# A nanobody interface on translation initiation factor IF-1

The surface this nanobody covers on translation initiation factor IF-1, from a Limisphaerales bacterium, spans several strands and their adjoining loops. Lysines and arginines lie among exposed aromatic and aliphatic side chains, and all three of the binder's complementarity-determining regions (CDRs) reach them. Every structure here is a computed model, and the effects on binding are estimates that no experiment has tested.

Target sequence: MSPASKIMLEGTVVETLPNGTCLVELSNGHRLIGWWPKRVVRVDLKPGDRVQVEVKFFDLSHGKLIRKVE

Starting nanobody: QVQLVESGGGLAKPGGSLRLSCVATGTDVSDNYVGWYRQAPGKDRELVAEISFFGGTDYADSVKGRFTISRDDAKNAVYLQMSDLKSEDTAVYYCNIDVLVTVGGDYDPVDYWGQGTRVTVSS

This is the structural model for those sequences.
């Protein structure tokens, strides 16, 4: 089975958004909307926090939040 | 536990249509990336179509304009409408869901696969 179409990236929370998503900036300056799955307990995020996101090549504007990183 | 059940495969003639279904339990299709893959005899598995958690879609070049992926959140199902079928579409079709799960404290993305449903296109 091949999950090769997904990329794991690290970025910085720029802003939290009203619907529980957040704006994440990658090291190259690209920004995407990070999204917590509804069925998991969310980790509180704030501007400046580092996060790991899963991104699919076909949509670089959004990503699934995986975790807050140190 | 996440489970996926595919159905709708079968025998079709060239130019015909089939609709594949993938019903999920243990997670929501609207919360995850969901895809259809296929594997023909003697070939590697390939991505056919994918739908993101916010509704964006993508397709392999070989199926663009002929196949449509869709999602029904109320039924927790993802579909592949296949039209204008060709012999090269003959394969086992697998549903895939990429789910954030936890065991022992940390979340990791895990791929779940169905058992597959066979599509045969022949004259």

Residues are numbered sequentially along each chain, without an antibody numbering scheme. All substitutions are in the binder, and each variant is built on and compared with the best design so far.

## CDR1 and CDR2 at the target's loops

Changing serine 52 to tyrosine is predicted to diminish binding. The small CDR2 serine rests against the target's Phe58, whereas the tyrosine variant cannot be placed reliably. There may be too little room for a ring.

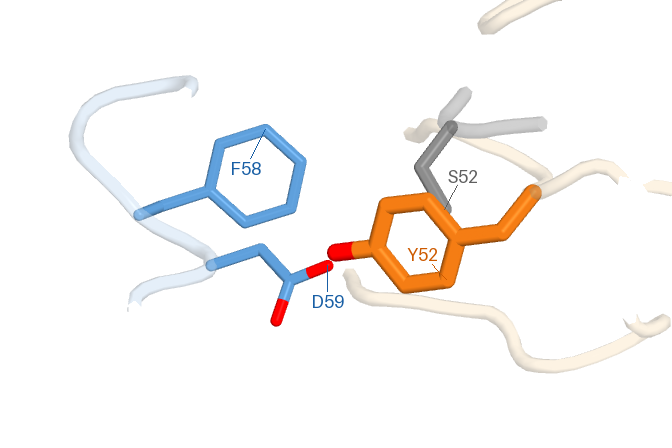
Serine 52 to tyrosine near target Phe58 and Asp59, with the old side chain gray, the new one orange and target residues blue. Here and below, any dashes link polar atoms that lie close in one sampled model; the text counts only contacts that most of the models share.

With aspartate 28 to arginine, asparagine 32 to histidine and phenylalanine 54 to asparagine, the modelled interaction gets weaker. Originally, Asp28 forms a salt bridge with the target's Arg39, Asn32 grazes Lys64 and Phe54 lies against His62. The variant's pose is uncertain, and charge repulsion or the loss of an aromatic contact could each contribute.

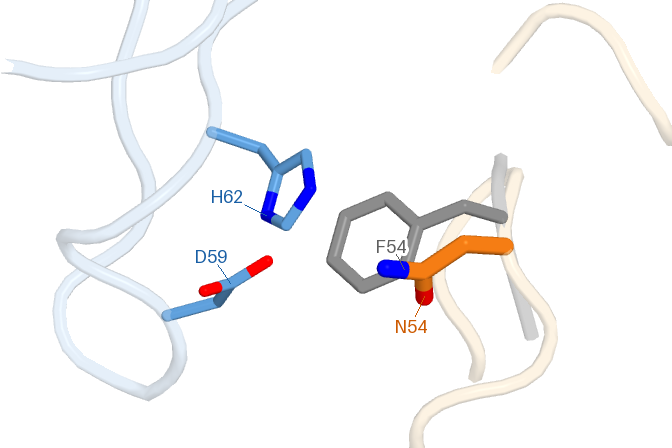
Phenylalanine 54 to asparagine near target Asp59 and His62, with the variant laid onto the earlier design's pose.

Aspartate 28 to valine, made alone, also weakens predicted binding. Valine cannot pair with the target's Arg39, and no dependable pose emerges, suggesting that the acid helps position the starting design.

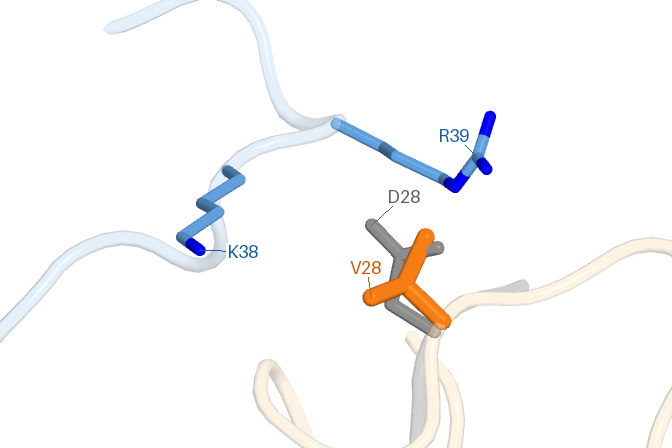
Aspartate 28 to valine beside target Lys38 and Arg39.

## CDR3 and CDR2 along the strands and aromatic patch

Together, tyrosine 107 to asparagine and aspartate 111 to glycine are predicted to boost binding, and both are carried forward. In CDR3, Tyr107 leans on the target's Val40. Asparagine gives up that contact but hydrogen-bonds to the backbone of Ile66, while keeping the main-chain bond to Arg67. Glycine forfeits a salt bridge with the target's Lys6, and the binder's Tyr33 gains contact with Glu54. A short amide suits exposed backbone, although this pair alone cannot show which substitution helps.

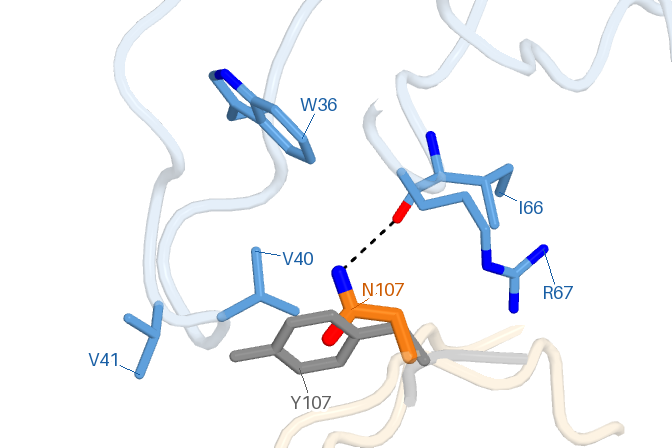
Tyrosine 107 to asparagine near target Val40, Ile66 and Arg67.

The modelled interaction gets weaker on combining glutamate 50 to serine, valine 99 to aspartate and threonine 102 to valine. Glu50 bridges to the target's Lys56, hydrogen-bonds to Ser5 and touches Phe58, while the other two residues make only glancing contacts. The variant has no trustworthy pose; losing the glutamate's charge and reach is one plausible cause.

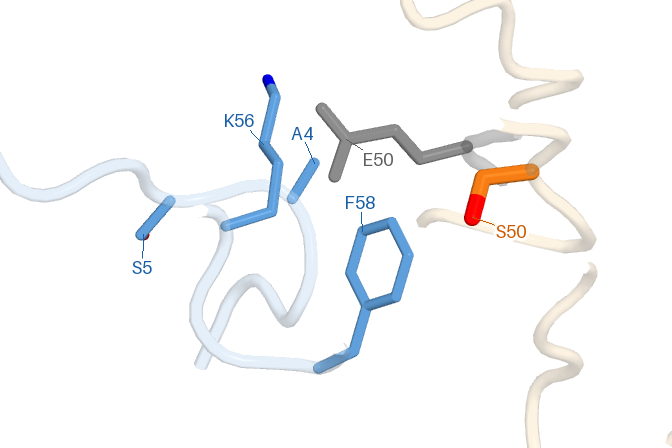
Glutamate 50 to serine near target Ser5, Lys56 and Phe58.

Phenylalanine 53 to isoleucine with aspartate 108 to proline is predicted to diminish binding greatly. Phe53 sits against the target's Trp35 and Lys64, and Asp108 pairs with Arg67. The new complex is poorly defined. Proline removes a charge and constrains CDR3, while isoleucine branches close to the backbone, so either could be responsible.

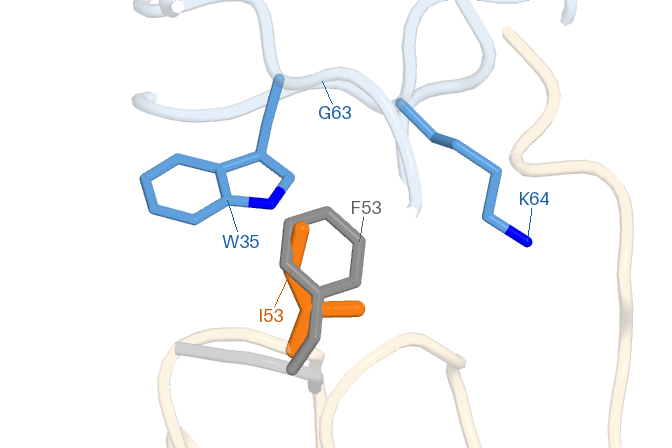
Phenylalanine 53 to isoleucine near target Trp35 and Lys64, with the variant superimposed on the earlier design's pose.

A large drop in predicted binding follows aspartate 98 to tyrosine. The aspartate, though close to the target's like-charged Glu54, forms a salt bridge with Lys6 and a main-chain hydrogen bond to Lys64. With tyrosine the model finds no convincing placement, probably because a bulky neutral ring fits badly between these lysines.

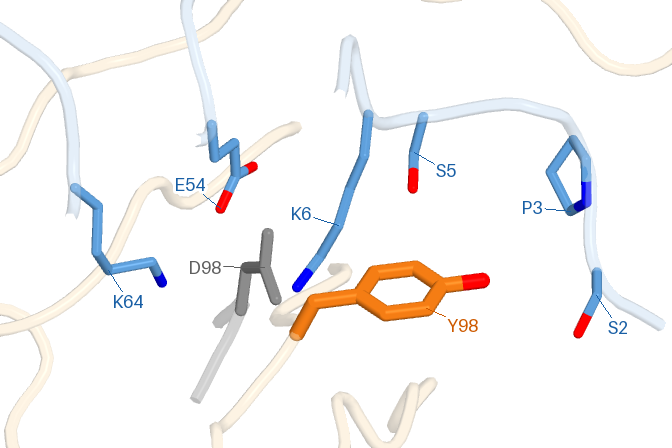
Aspartate 98 to tyrosine among target Lys6, Glu54 and Lys64.

With phenylalanine 53 to leucine, the modelled interaction gets much stronger, and this becomes the best design so far. Leucine keeps the contact with the target's Trp35 and releases Lys64. CDR1 adjusts too: Tyr33 leaves the target's Glu54 for Trp35 and Phe58, and Asp31 trades its contacts with Pro37 and the Lys38 backbone for a salt bridge with Lys38. The smaller hydrophobic side chain may let both loops settle more closely.

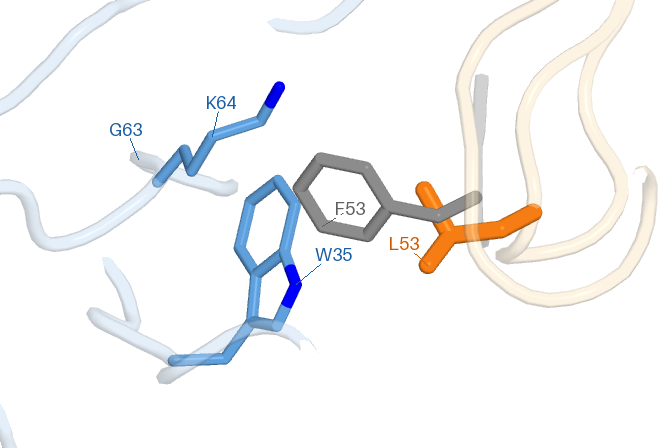
Phenylalanine 53 to leucine beside target Trp35 and Lys64.

Pairing glycine 56 to arginine with asparagine 107 to leucine sharply diminishes predicted binding. The arginine lies against the target's Phe58 and Asp59, where glycine only brushes Phe58. Leucine reaches Val40 but cannot make the asparagine's hydrogen bonds to the Val41 and Ile66 backbone. The binder's Asp108 gains a salt bridge with Arg67, yet Asp31 loses its bridge with Lys38 and Tyr33 loses Asp59. The added packing apparently fails to replace the lost polar contacts.

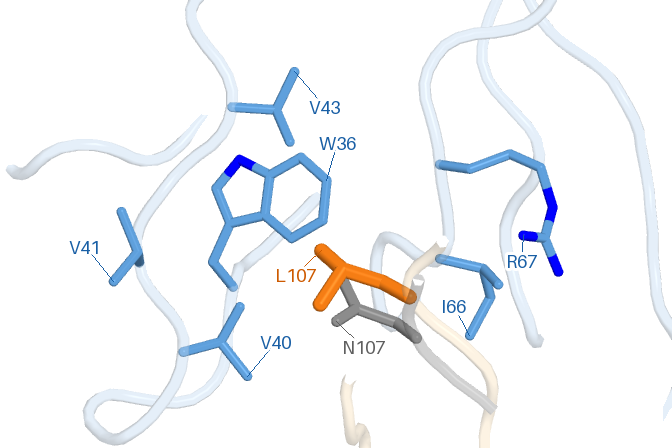
Asparagine 107 to leucine near target Val40, Val41, Ile66 and Arg67.

## The lysine pair, the valine loop and their surroundings

Aspartate 98 to glutamate, threonine 102 to isoleucine and glycine 105 to arginine jointly boost predicted binding, and all three are retained. The longer acid bridges to both Lys6 and Lys64 of the target, though it remains near Glu54. Isoleucine exchanges threonine's hydrogen bond to the Val41 backbone for packing against both Val40 and Val41, and Arg105 only skims Val41. The first two changes look chemically well matched, but their separate shares are unknown.

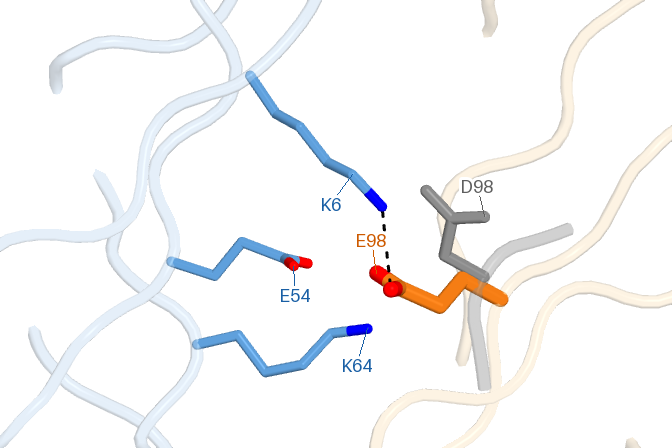
Aspartate 98 to glutamate near target Lys6, Glu54 and Lys64.

Proline 109 to threonine makes the modelled interaction much weaker. Proline has only a slight contact with the target's Met8, whereas threonine touches and hydrogen-bonds to Glu54. The binder's Asp28 also regains Arg39. However, Glu98 loses its bridge to Lys64, Ile102 leaves Val40 and Asn107 no longer packs against Val41. Proline's rigidity may hold CDR3 in the shape those contacts require.

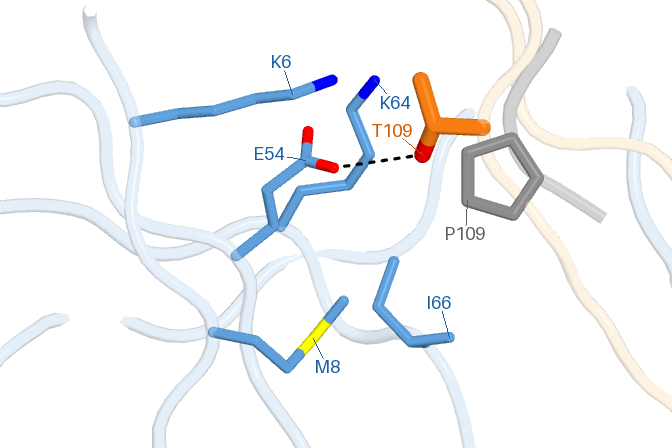
Proline 109 to threonine near target Met8, Glu54 and Ile66.

The combination of phenylalanine 54 to tyrosine, isoleucine 102 to asparagine and arginine 105 to glycine is predicted to diminish binding substantially. Tyrosine preserves the contacts with the target's Trp35 and His62, but neither new CDR3 residue holds on to the valine loop. In CDR1, Asp28 picks up Arg39, while Asp31 loses its Lys38 salt bridge and Tyr33 loses Phe58 and its hydrogen bond to Asp59. Removing hydrophobic cover from the valines is a likely contributor, though it is not isolated here.

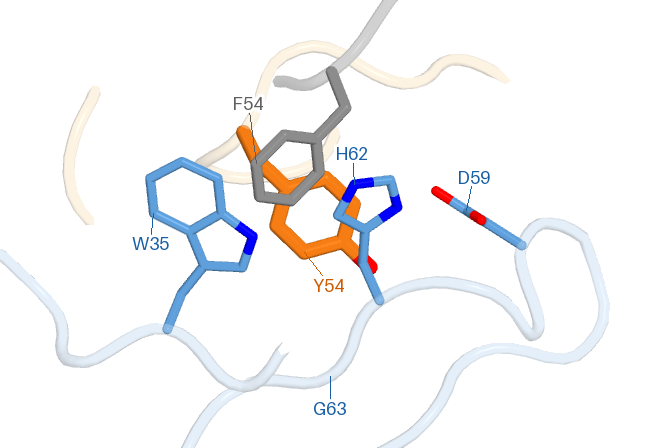
Phenylalanine 54 to tyrosine beside target Trp35 and His62.

Changing glycine 111 to aspartate makes the modelled interaction stronger, and the substitution is kept. Glycine has no lasting contact, whereas the restored aspartate again forms a salt bridge with the target's Lys6. This suggests that the earlier paired gain came from Asn107, although the surrounding design has since changed.

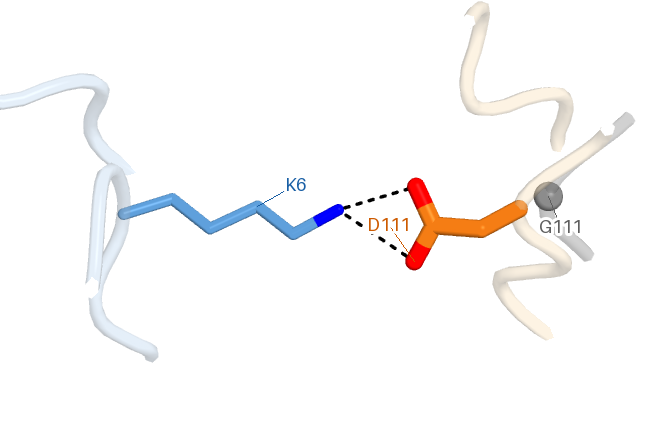
Glycine 111 to aspartate beside target Lys6.

## Contacts around Phe58 and Ile66

Predicted binding falls steeply with glutamate 50 to arginine and phenylalanine 54 to glutamine. Glu50 pairs with the target's Lys56 and touches Phe58, and Phe54 covers Trp35 and His62. The variant cannot be positioned with confidence. A positive charge facing Lys56 and a polar amide replacing the ring could both be costly.

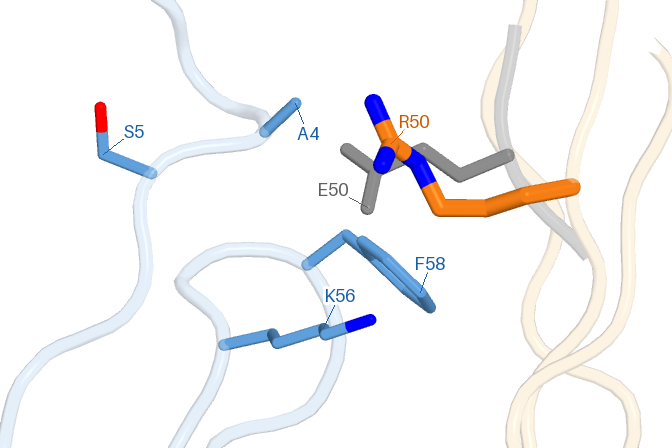
Glutamate 50 to arginine near target Lys56 and Phe58.

Asparagine 107 to leucine together with proline 109 to phenylalanine leaves the modelled interaction far weaker. Asn107 bonds to the target's Val41 and Ile66 backbone, and Pro109 now rests on Ile66. No reliable pose remains, consistent with a need for the amide, the rigid proline or both.

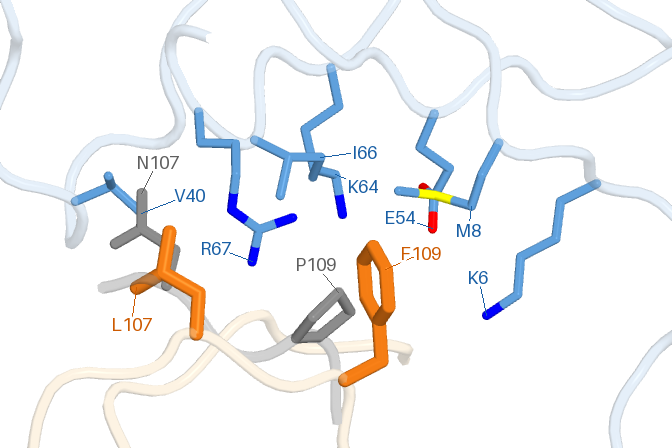
Asparagine 107 to leucine and proline 109 to phenylalanine near target Met8, Val40, Ile66 and Arg67.

Tyrosine 33 to valine is predicted to diminish binding severely. This CDR1 tyrosine spans the target's Trp35, Lys56, Phe58 and Asp59, and hydrogen-bonds to the last. The valine variant's placement is unresolved, presumably because it lacks both the broad ring and the hydroxyl.

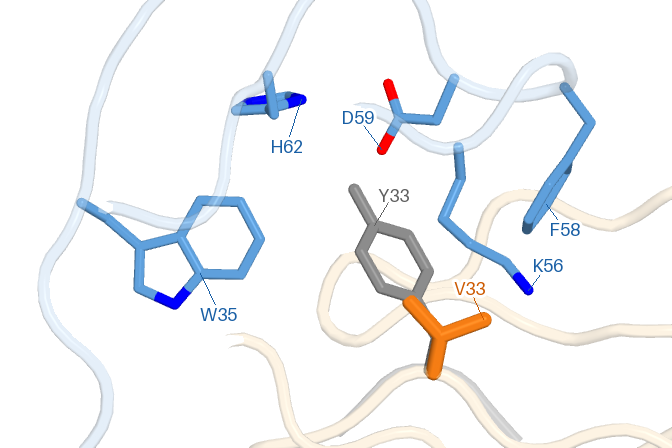
Tyrosine 33 to valine near target Trp35, Lys56, Phe58 and Asp59, with the variant overlaid on the earlier design's pose.

For serine 52 to methionine, the predicted loss of binding is large. Serine by now hydrogen-bonds to the target's Asp59 as well as touching Phe58, while methionine yields no credible pose. As with tyrosine at this position, the side chain is probably too big.

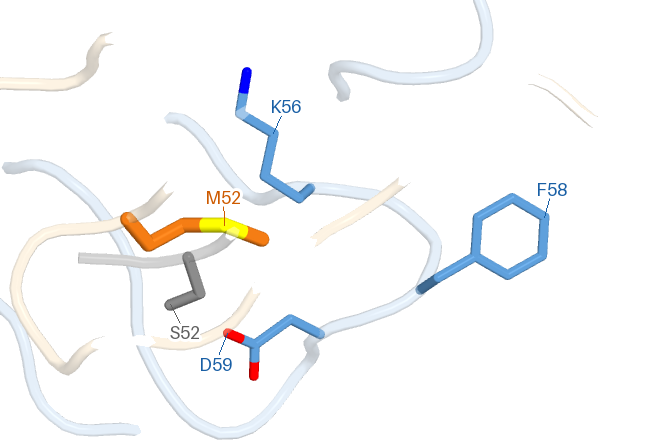
Serine 52 to methionine near target Phe58 and Asp59.

## What the target wants from a binder

The best design overall carries phenylalanine 53 to leucine, aspartate 98 to glutamate, threonine 102 to isoleucine, glycine 105 to arginine and tyrosine 107 to asparagine. Its interface is modelled with confidence, and its predicted binding is much stronger than that of the starting nanobody.

Final nanobody: QVQLVESGGGLAKPGGSLRLSCVATGTDVSDNYVGWYRQAPGKDRELVAEISLFGGTDYADSVKGRFTISRDDAKNAVYLQMSDLKSEDTAVYYCNIEVLVIVGRDNDPVDYWGQGTRVTVSS

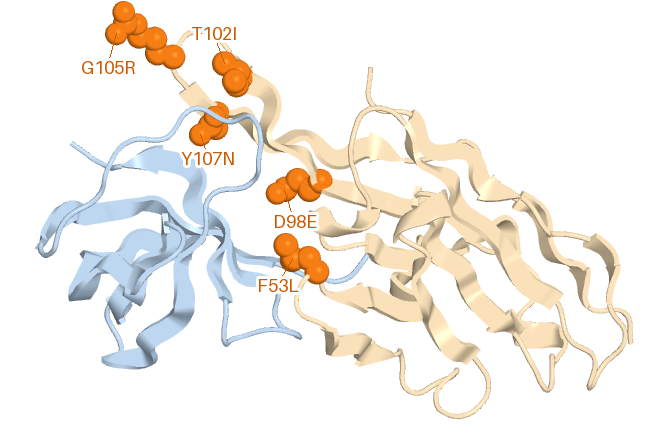
The final complex, with the target pale blue, the binder pale orange and side chains that differ from the start shown as orange spheres.

The predictions favor acids facing the target's basic residues: binder Glu98 between Lys6 and Lys64, Asp111 at Lys6, Glu50 at Lys56 and Asp31 at Lys38. The binder's Asp106 also pairs with Arg67, though that position was never varied.

On the target's aromatic patch of Trp35, Phe58 and His62, they favor tyrosine at binder position 33, a small serine at 52, leucine at 53 and phenylalanine at 54, with the first two hydrogen-bonding to Asp59. Around the target's Val40, Val41 and Ile66, the preferred design combines hydrophobic Leu100 and Ile102 with a backbone-binding asparagine at 107 and a rigid proline at 109. Support for positions 50, 54, 102 and 107 comes from combined substitutions, and the roles of Asp31 and Leu100 rest on contacts alone.

The models argue against bulk at binder position 52, a neutral ring at 98, shrinking Tyr33, replacing Pro109 and removing acids that face lysines. A new local contact is a poor trade when it displaces the salt bridges and packing made by the rest of the loops.